The binder covers an edge of its target, a bacterial OsmC family protein: the final β-strand, the tail beyond it and the start of a neighbouring helix.

Target sequence: MPTELTIQAIHQGGMHFIAGDGDHAVSMDYPLKPGEKGAGLTPLRMLLSSLAVCGGSAVGLLLQRMHQPLTGLTVNARGLRRDEHPTVLTEISLEFVIKGAVDPAVLAKVLNQCEQQLCPVWHMLKAGTPITYCFRVVND

Starting minibinder, 65 residues: SIEVEYLYKPNGKSGRATLRIRVRRRDENGEVKEEEVEITLSPDDDLSEISKKYTRLLLRKLLNQ

This is the structural model for those sequences.
Amino acid sequence: MPTELTIQAIHQGGMHFIAGDGDHAVSMDYPLKPGEKGAGLTPLRMLLSSLAVCGGSAVGLLLQRMHQPLTGLTVNARGLRRDEHPTVLTEISLEFVIKGAVDPAVLAKVLNQCEQQLCPVWHMLKAGTPITYCFRVVND
Amino acid sequence: SIEVEYLYKPNGKSGRATLRIRVRRRDENGEVKEEEVEITLSPDDDLSEISKKYTRLLLRKLLNQ
């Protein structure tokens, strides 16, 4: 049976919203002037964050199941934002930084599976915006 | 101390990928020596065997200096 996911985004003033599902919440905002930070990530940065976490959690889970000695995992997401409205991201790149004695051949297979099948956010976004990736494995 | 780094970049259009392997050694004075190689991989290449082969080769080169 399909499930329904819901959230509620509640206005806080200016362009600031708190979005949540009753148990968890995140603050999102826009800076009103250049150089101002606001009270949270912008919606485009939250979109990049959702993609990075979706990919990272799938990678982390599969590496653990394949007995890879993961000691650190960071996902760096970059999006090129055009100047014309709507100022969409025209491309996205992901860098998966894996710390530990992880076999790069295993990680390459894991990431291919995440891109093709296992990350729903990645699958949804790649239909409208090109997404490329690379990975680094650092073992010291 | 020795650090081994793999940088893997797939190319979805060609099916080829690049793999850069870098080994670094930092001594007590903070001096860094490193060796690296970049390999173009075809779809039929055994990434596990290639990464092991070149990592070993780079480590030997680094430690023999």

The binder's first strand runs alongside target residues Tyr133 to Asp140, and the target helix offers Pro104, Ala105 and Ala108. All swaps are in the binder, and residues numbered above 65 always belong to the target. Every structure and binding effect here is computed, and none is a laboratory measurement.

What happens on changing valine 4 to isoleucine, where the binder's backbone hydrogen-bonds to that of target Asn139? The swap is predicted to improve binding, and the variant becomes the parent, the best design so far, on which new swaps are made. The backbone bond persists and no contact is added, so the contacts leave the gain unexplained.

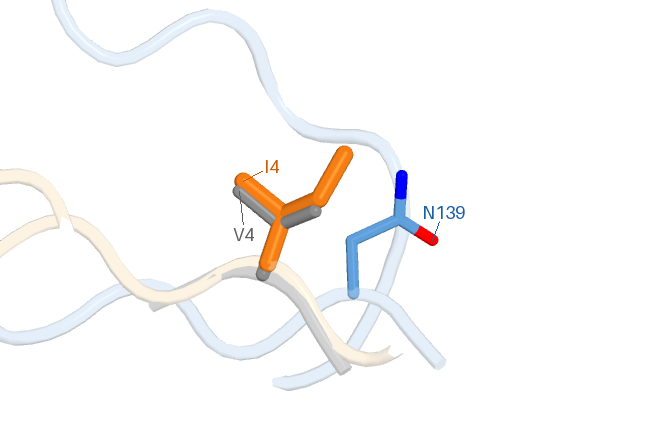
Valine 4 to isoleucine beside target Asn139, with the old side chain gray, the new one orange and the target blue. These views use one predicted model apiece and draw its polar contacts as dashes; some don't hold up in repeat predictions, and the text doesn't count them.

How do tyrosine 6 to leucine and serine 48 to asparagine fare together? Tyr6 lies against target Pro104 and Val137 and shares a backbone bond with Val137, while Ser48, in the binder's helix, grazes Asp103 and Ala105. The pair scores far below the parent and is dropped. Leu6 keeps the backbone bond and Pro104 but packs against Phe135 instead of Val137, and Asn48 remains peripheral. New contacts from binder Leu7 to Cys134 and Leu47 to Pro104 do not compensate, suggesting that leucine fits this spot less well than tyrosine.

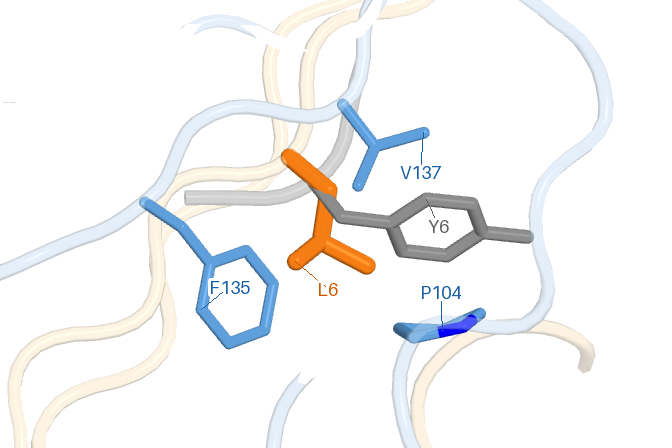
Tyrosine 6 to leucine, with target Pro104, Phe135 and Val137.

What about glutamate 3 to glutamine with lysine 9 to valine? Glu3 touches target Val138 and the similarly charged Asp140, and Lys9 rests on Cys134. This round is predicted to strengthen binding, and both swaps are kept. Gln3 retains Val138 and hydrogen-bonds to Asp140, plausibly turning repulsion into attraction. Val9 still meets Cys134, and its branched side chain suits a strand, so either swap may contribute.

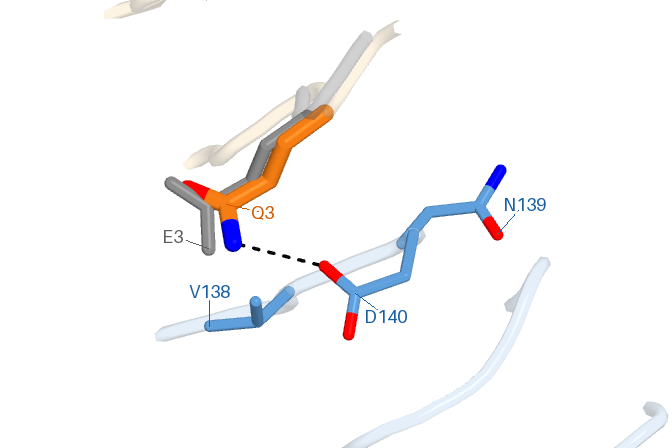
Glutamate 3 to glutamine, with target Val138, Asn139 and Asp140.

What follows from tyrosine 6 to phenylalanine and serine 51 to lysine? Tyr6 sits against target Pro104 and Val137, and Ser51 brushes Pro104 from the binder's helix. The variant scores far below the parent, with no reliable placement on the target. The missing hydroxyl, the long charged lysine or both could be responsible.

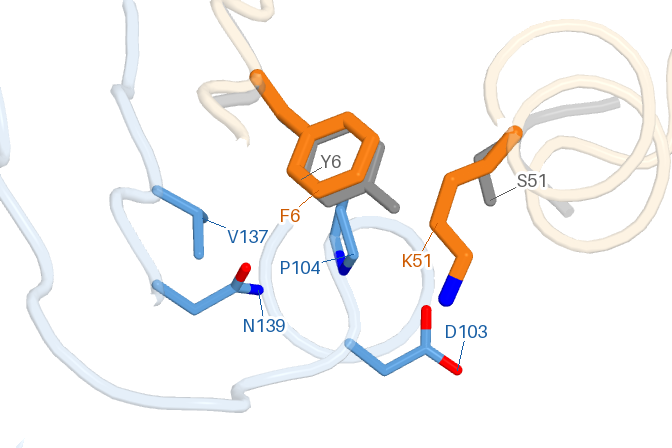
Tyrosine 6 to phenylalanine and serine 51 to lysine, with target Asp103, Pro104, Val137 and Asn139.

How does the design respond to isoleucine 2 to methionine, tyrosine 6 to asparagine and arginine 20 to methionine? Ile2 skims target Asn139 and Asp140, Tyr6 covers Pro104 and Val137, and Arg20, on the second strand, lies near the likewise positive Arg136. The swaps are predicted to weaken binding greatly and are discarded. The binder's position becomes uncertain. Small, polar asparagine may cover the nonpolar patch poorly, outweighing any relief of charge repulsion.

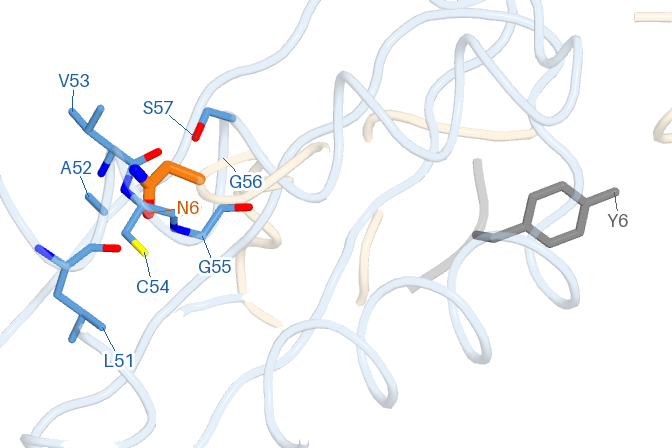
Tyrosine 6 to asparagine, overlaid on the parent's pose, with target residues Leu51 to Ser57.

What comes of leucine 19 to phenylalanine, lysine 33 to histidine and glutamate 36 to valine? These residues, on the second and third strands, have no lasting contact with the target. The combination is predicted to boost binding and becomes the parent. Phe19 now reaches target Pro104, while His33 and Val36 stay out of contact. Aromatic rings stack well against proline, making Phe19 a plausible contributor, although its effect is not isolated.

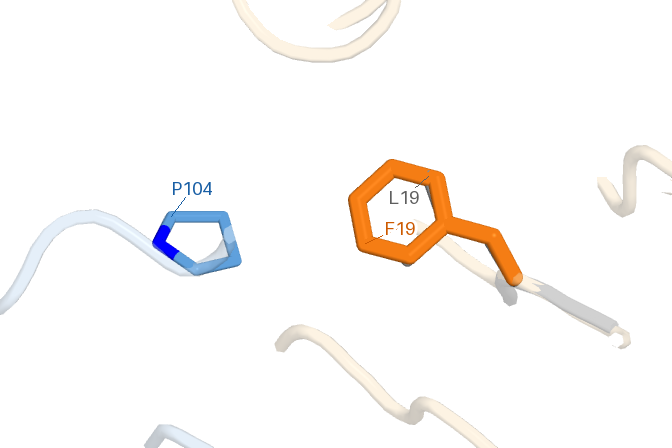
Leucine 19 to phenylalanine, with target Pro104.

Where do glutamate 5 to aspartate, tyrosine 6 to phenylalanine and arginine 20 to glutamine lead? Glu5 forms a salt bridge with target Arg136 and touches Val138, Tyr6 meets Pro104 and Val137, and Arg20 now has no stable partner. The result scores far below the parent. Phe6 preserves tyrosine's contacts and Gln20 makes none, but Asp5 keeps only Val138, and binder Gln3 loses Val138 and Asp140. Aspartate may be too short for the salt bridge, though a cost from losing the tyrosine hydroxyl remains possible.

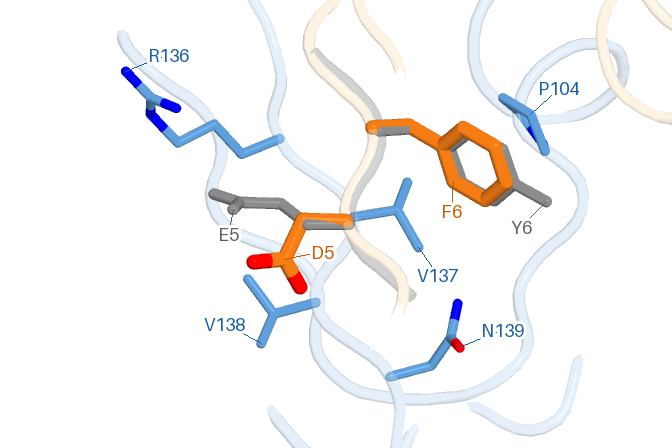
Tyrosine 6 to phenylalanine and glutamate 5 to aspartate, with target Pro104 and Arg136 to Asn139.

What does isoleucine 2 to valine do, where the binder just reaches target Asn139 and Asp140? It scores level with the parent, which stays. Val2 makes the same glancing contacts, so the lost carbon probably adds little.

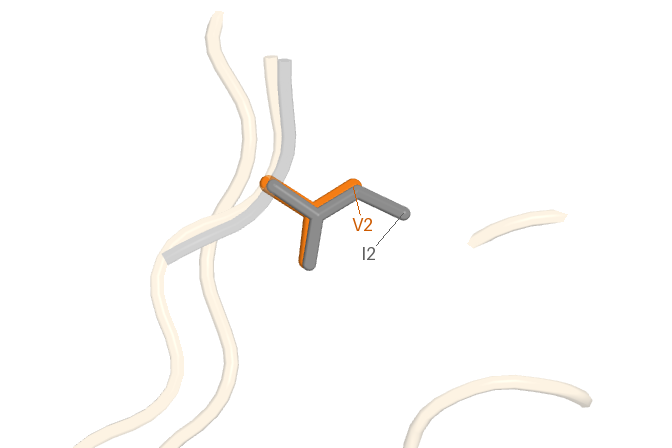
Isoleucine 2 to valine, with no target residue near enough to draw.

What results from glutamate 5 to arginine, tyrosine 6 to arginine and tyrosine 8 to valine? Glu5 pairs with target Arg136, Tyr6 covers Pro104 and Val137, and Tyr8 lies on Ala108 and Phe135, with a backbone bond to the latter. The set is predicted to impair binding severely and is dropped. No dependable arrangement emerges. Likely causes are added positive charge near Arg136 and the loss of both rings.

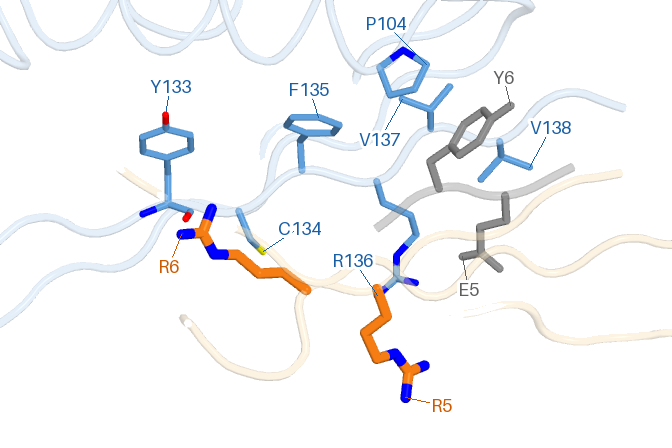
Tyrosine 6 and glutamate 5 to arginine, overlaid on the parent's pose, with target Pro104 and Tyr133 to Val138.

How about glutamine 3 to serine, tyrosine 8 to asparagine and proline 10 to lysine? Gln3 contacts target Val138 and Asp140, Tyr8 meets Ala108 and Phe135, and Pro10 rests against Tyr133. This variant is predicted to bind much more weakly, so the parent stands. Ser3 touches Asp140 but loses the hydrogen bond and Val138. Asn8 holds Phe135 but not Ala108, and Lys10 hardly reaches Tyr133. Thinner packing along the strand probably adds up.

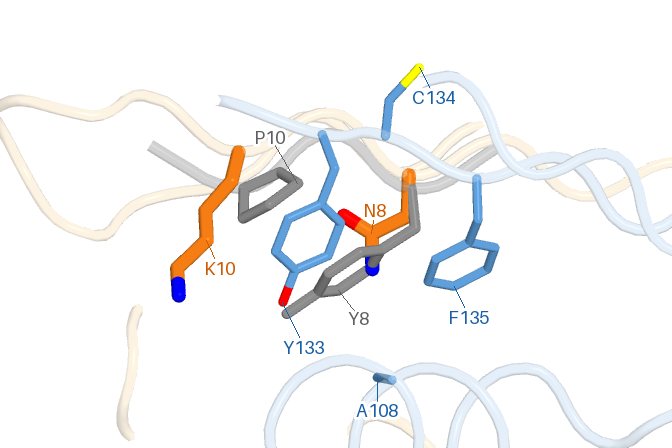
Tyrosine 8 to asparagine and proline 10 to lysine, with target Ala108 and Tyr133 to Phe135.

What is the effect of glutamate 5 to serine with proline 10 to isoleucine? Glu5 engages target Arg136 and Val138, and Pro10 lies on Tyr133. The pair scores far below the parent. Ser5 keeps Val138 without the salt bridge, and Ile10 only grazes Tyr133. Both losses may matter, and a nonpolar side chain alone seems insufficient to copy proline's fit.

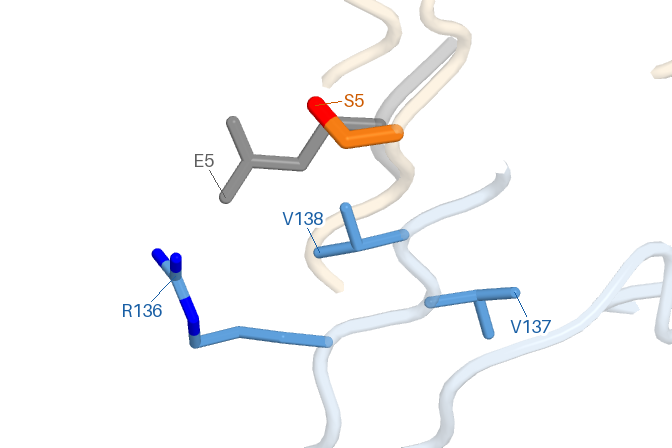
Glutamate 5 to serine, with target Arg136, Val137 and Val138.

And glutamate 5 to asparagine with serine 51 to valine? Glu5 bridges to target Arg136 and touches Val138, while Ser51 skims Pro104. The swaps are predicted to diminish binding and are not kept. Asn5 retains only Val138, Val51 settles against Pro104, and binder Gln3 shifts its packing from Val138 to Asp140. The added nonpolar contact may partly offset the lost salt bridge.

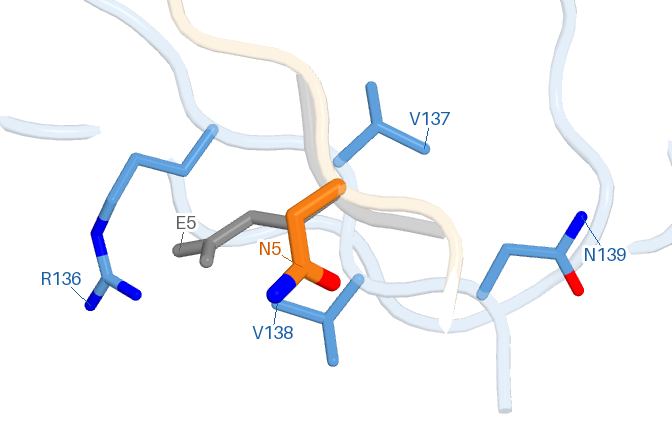
Glutamate 5 to asparagine, with target Arg136 to Asn139.

How does serine 42 to lysine fare, in a loop with no lasting target contact? Predicted binding is essentially unchanged, and the parent stays. Lys42 finds no partner either, which probably explains the tolerance.

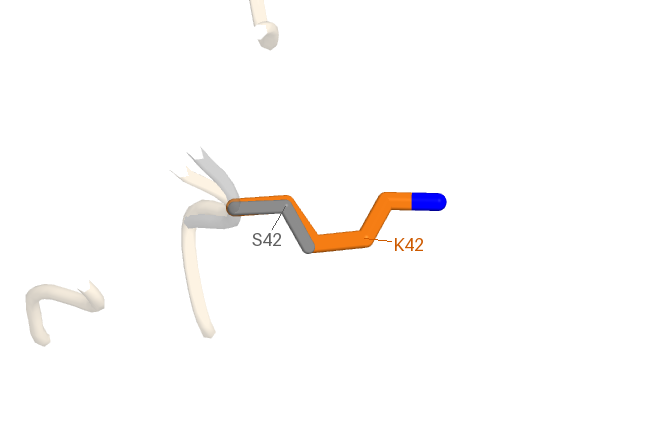
Serine 42 to lysine, with no target residue near enough to draw.

What happens with glutamate 5 to arginine, tyrosine 6 to histidine and leucine 47 to glutamine? Glu5 pairs with target Arg136, Tyr6 covers Pro104 and Val137, and Leu47 reaches Ala105 from the binder's helix. The variant scores far below the parent and cannot be placed reliably. Charge reversal and more polar side chains at nonpolar contacts could each contribute.

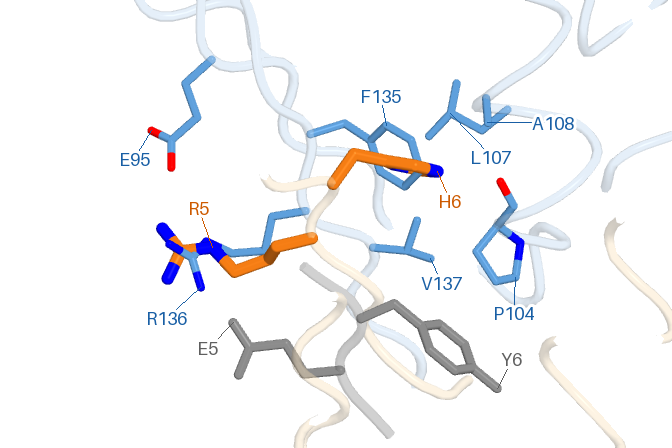
Tyrosine 6 to histidine and glutamate 5 to arginine, overlaid on the parent's pose, with target residues including Pro104, Arg136 and Val137.

What about asparagine 29 to serine, at a loop position without a stable target partner? It scores about the same as the parent and is not adopted. Ser29 also stays off the target, so the interface presumably feels little difference.

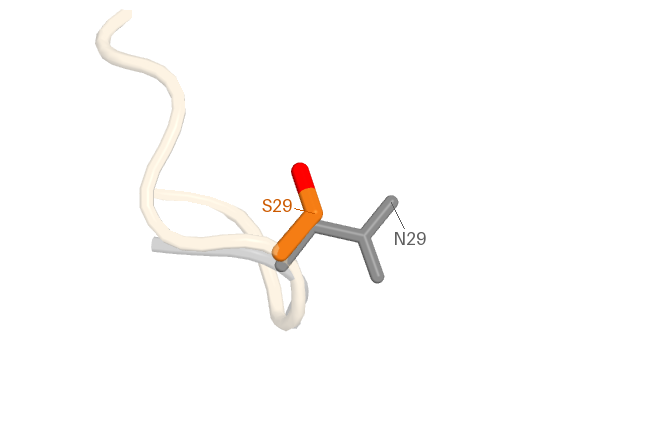
Asparagine 29 to serine, with no target residue near enough to draw.

Where do glutamate 5 to tyrosine, leucine 7 to serine and tyrosine 8 to isoleucine take the design? Glu5 and Leu7 both engage target Arg136, while Tyr8 covers Ala108 and Phe135. The swaps are predicted to weaken binding sharply and are dropped. With no trustworthy placement the cause is uncertain, but they remove both of those partners of Arg136 along with a broad ring.

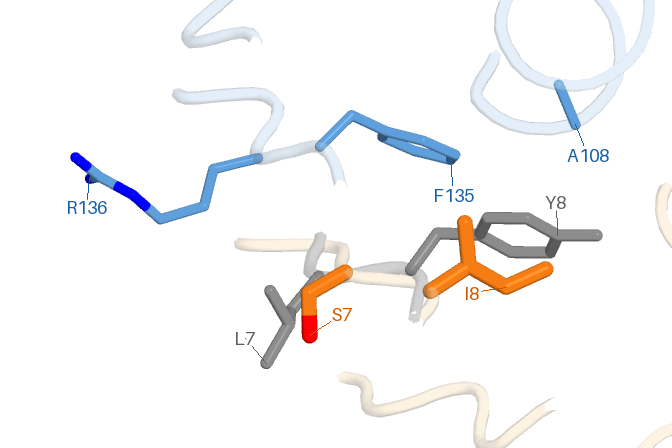
Tyrosine 8 to isoleucine and leucine 7 to serine, with target Ala108, Phe135 and Arg136.

What follows from valine 9 to isoleucine and phenylalanine 19 to tryptophan? Val9 touches target Cys134, and Phe19 touches Pro104. This round scores far below the parent. Both contacts survive and Trp19 even adds Phe135, so the contacts do not explain the drop. The extra bulk may be hard to accommodate.

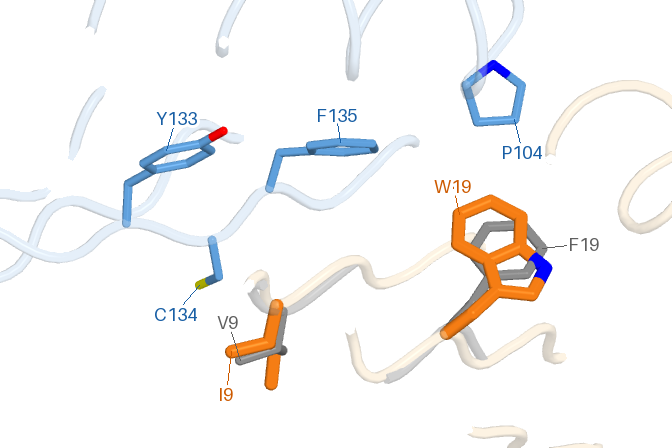
Phenylalanine 19 to tryptophan and valine 9 to isoleucine, with target Pro104 and Tyr133 to Phe135.

How do tyrosine 6 to arginine and proline 10 to glutamate fare? Tyr6 lies on target Pro104 and Val137, and Pro10 on Tyr133. The variant is predicted to bind far more weakly and is set aside. It has no clear position on the target, perhaps because charged groups suit these largely nonpolar surfaces poorly.

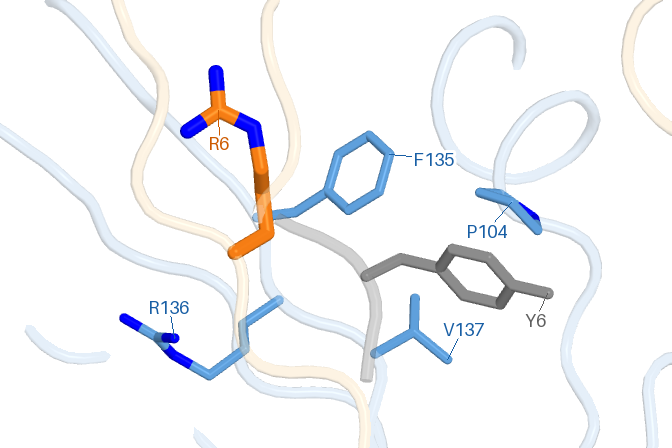
Tyrosine 6 to arginine, overlaid on the parent's pose, with target Pro104 and Phe135 to Val137.

The best design overall is the parent from round six, carrying Gln3, Ile4, Val9, Phe19, His33 and Val36. It scores far above the start, and its interface is predicted with confidence.

Final sequence: SIQIEYLYVPNGKSGRATFRIRVRRRDENGEVHEEVVEITLSPDDDLSEISKKYTRLLLRKLLNQ

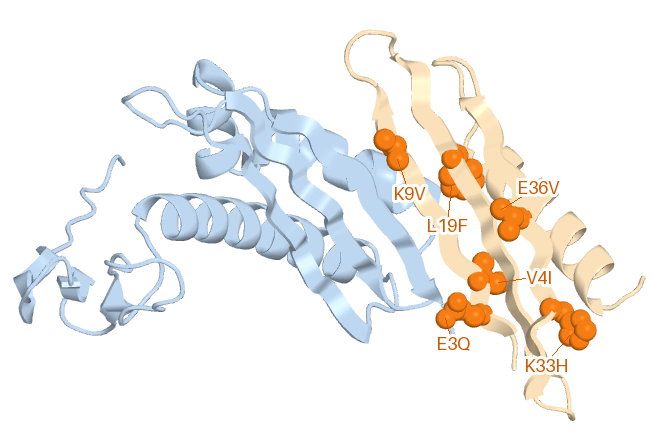
The final complex, with the target pale blue, the binder pale orange and side chains that differ from the start as orange spheres.

The predictions favor a binder strand that pairs with the target's final strand, with backbone bonds from positions 4, 6 and 8 to Asn139, Val137 and Phe135. On one face, they favor isoleucine at 4 and tyrosines at 6 and 8, whose rings cover target Pro104, Val137, Ala108 and Phe135. Binder Phe19 and Leu47 add nonpolar contact with the target helix. On the other face, they favor neutral glutamine at 3 beside Asp140, glutamate at 5 and leucine at 7 against Arg136, and compact valine at 9 on Cys134. Proline at 10 ends the strand against Tyr133.

Most swaps come in groups, so these individual preferences are inferences. Still, every variant that replaces Glu5, Tyr6, Tyr8 or Pro10 scores below its parent. The predictions argue against shortening or reversing the acid at 5, giving up either tyrosine or the proline, and enlarging 9 and 19 together, while the single swaps at 2, 29 and 42 make little difference.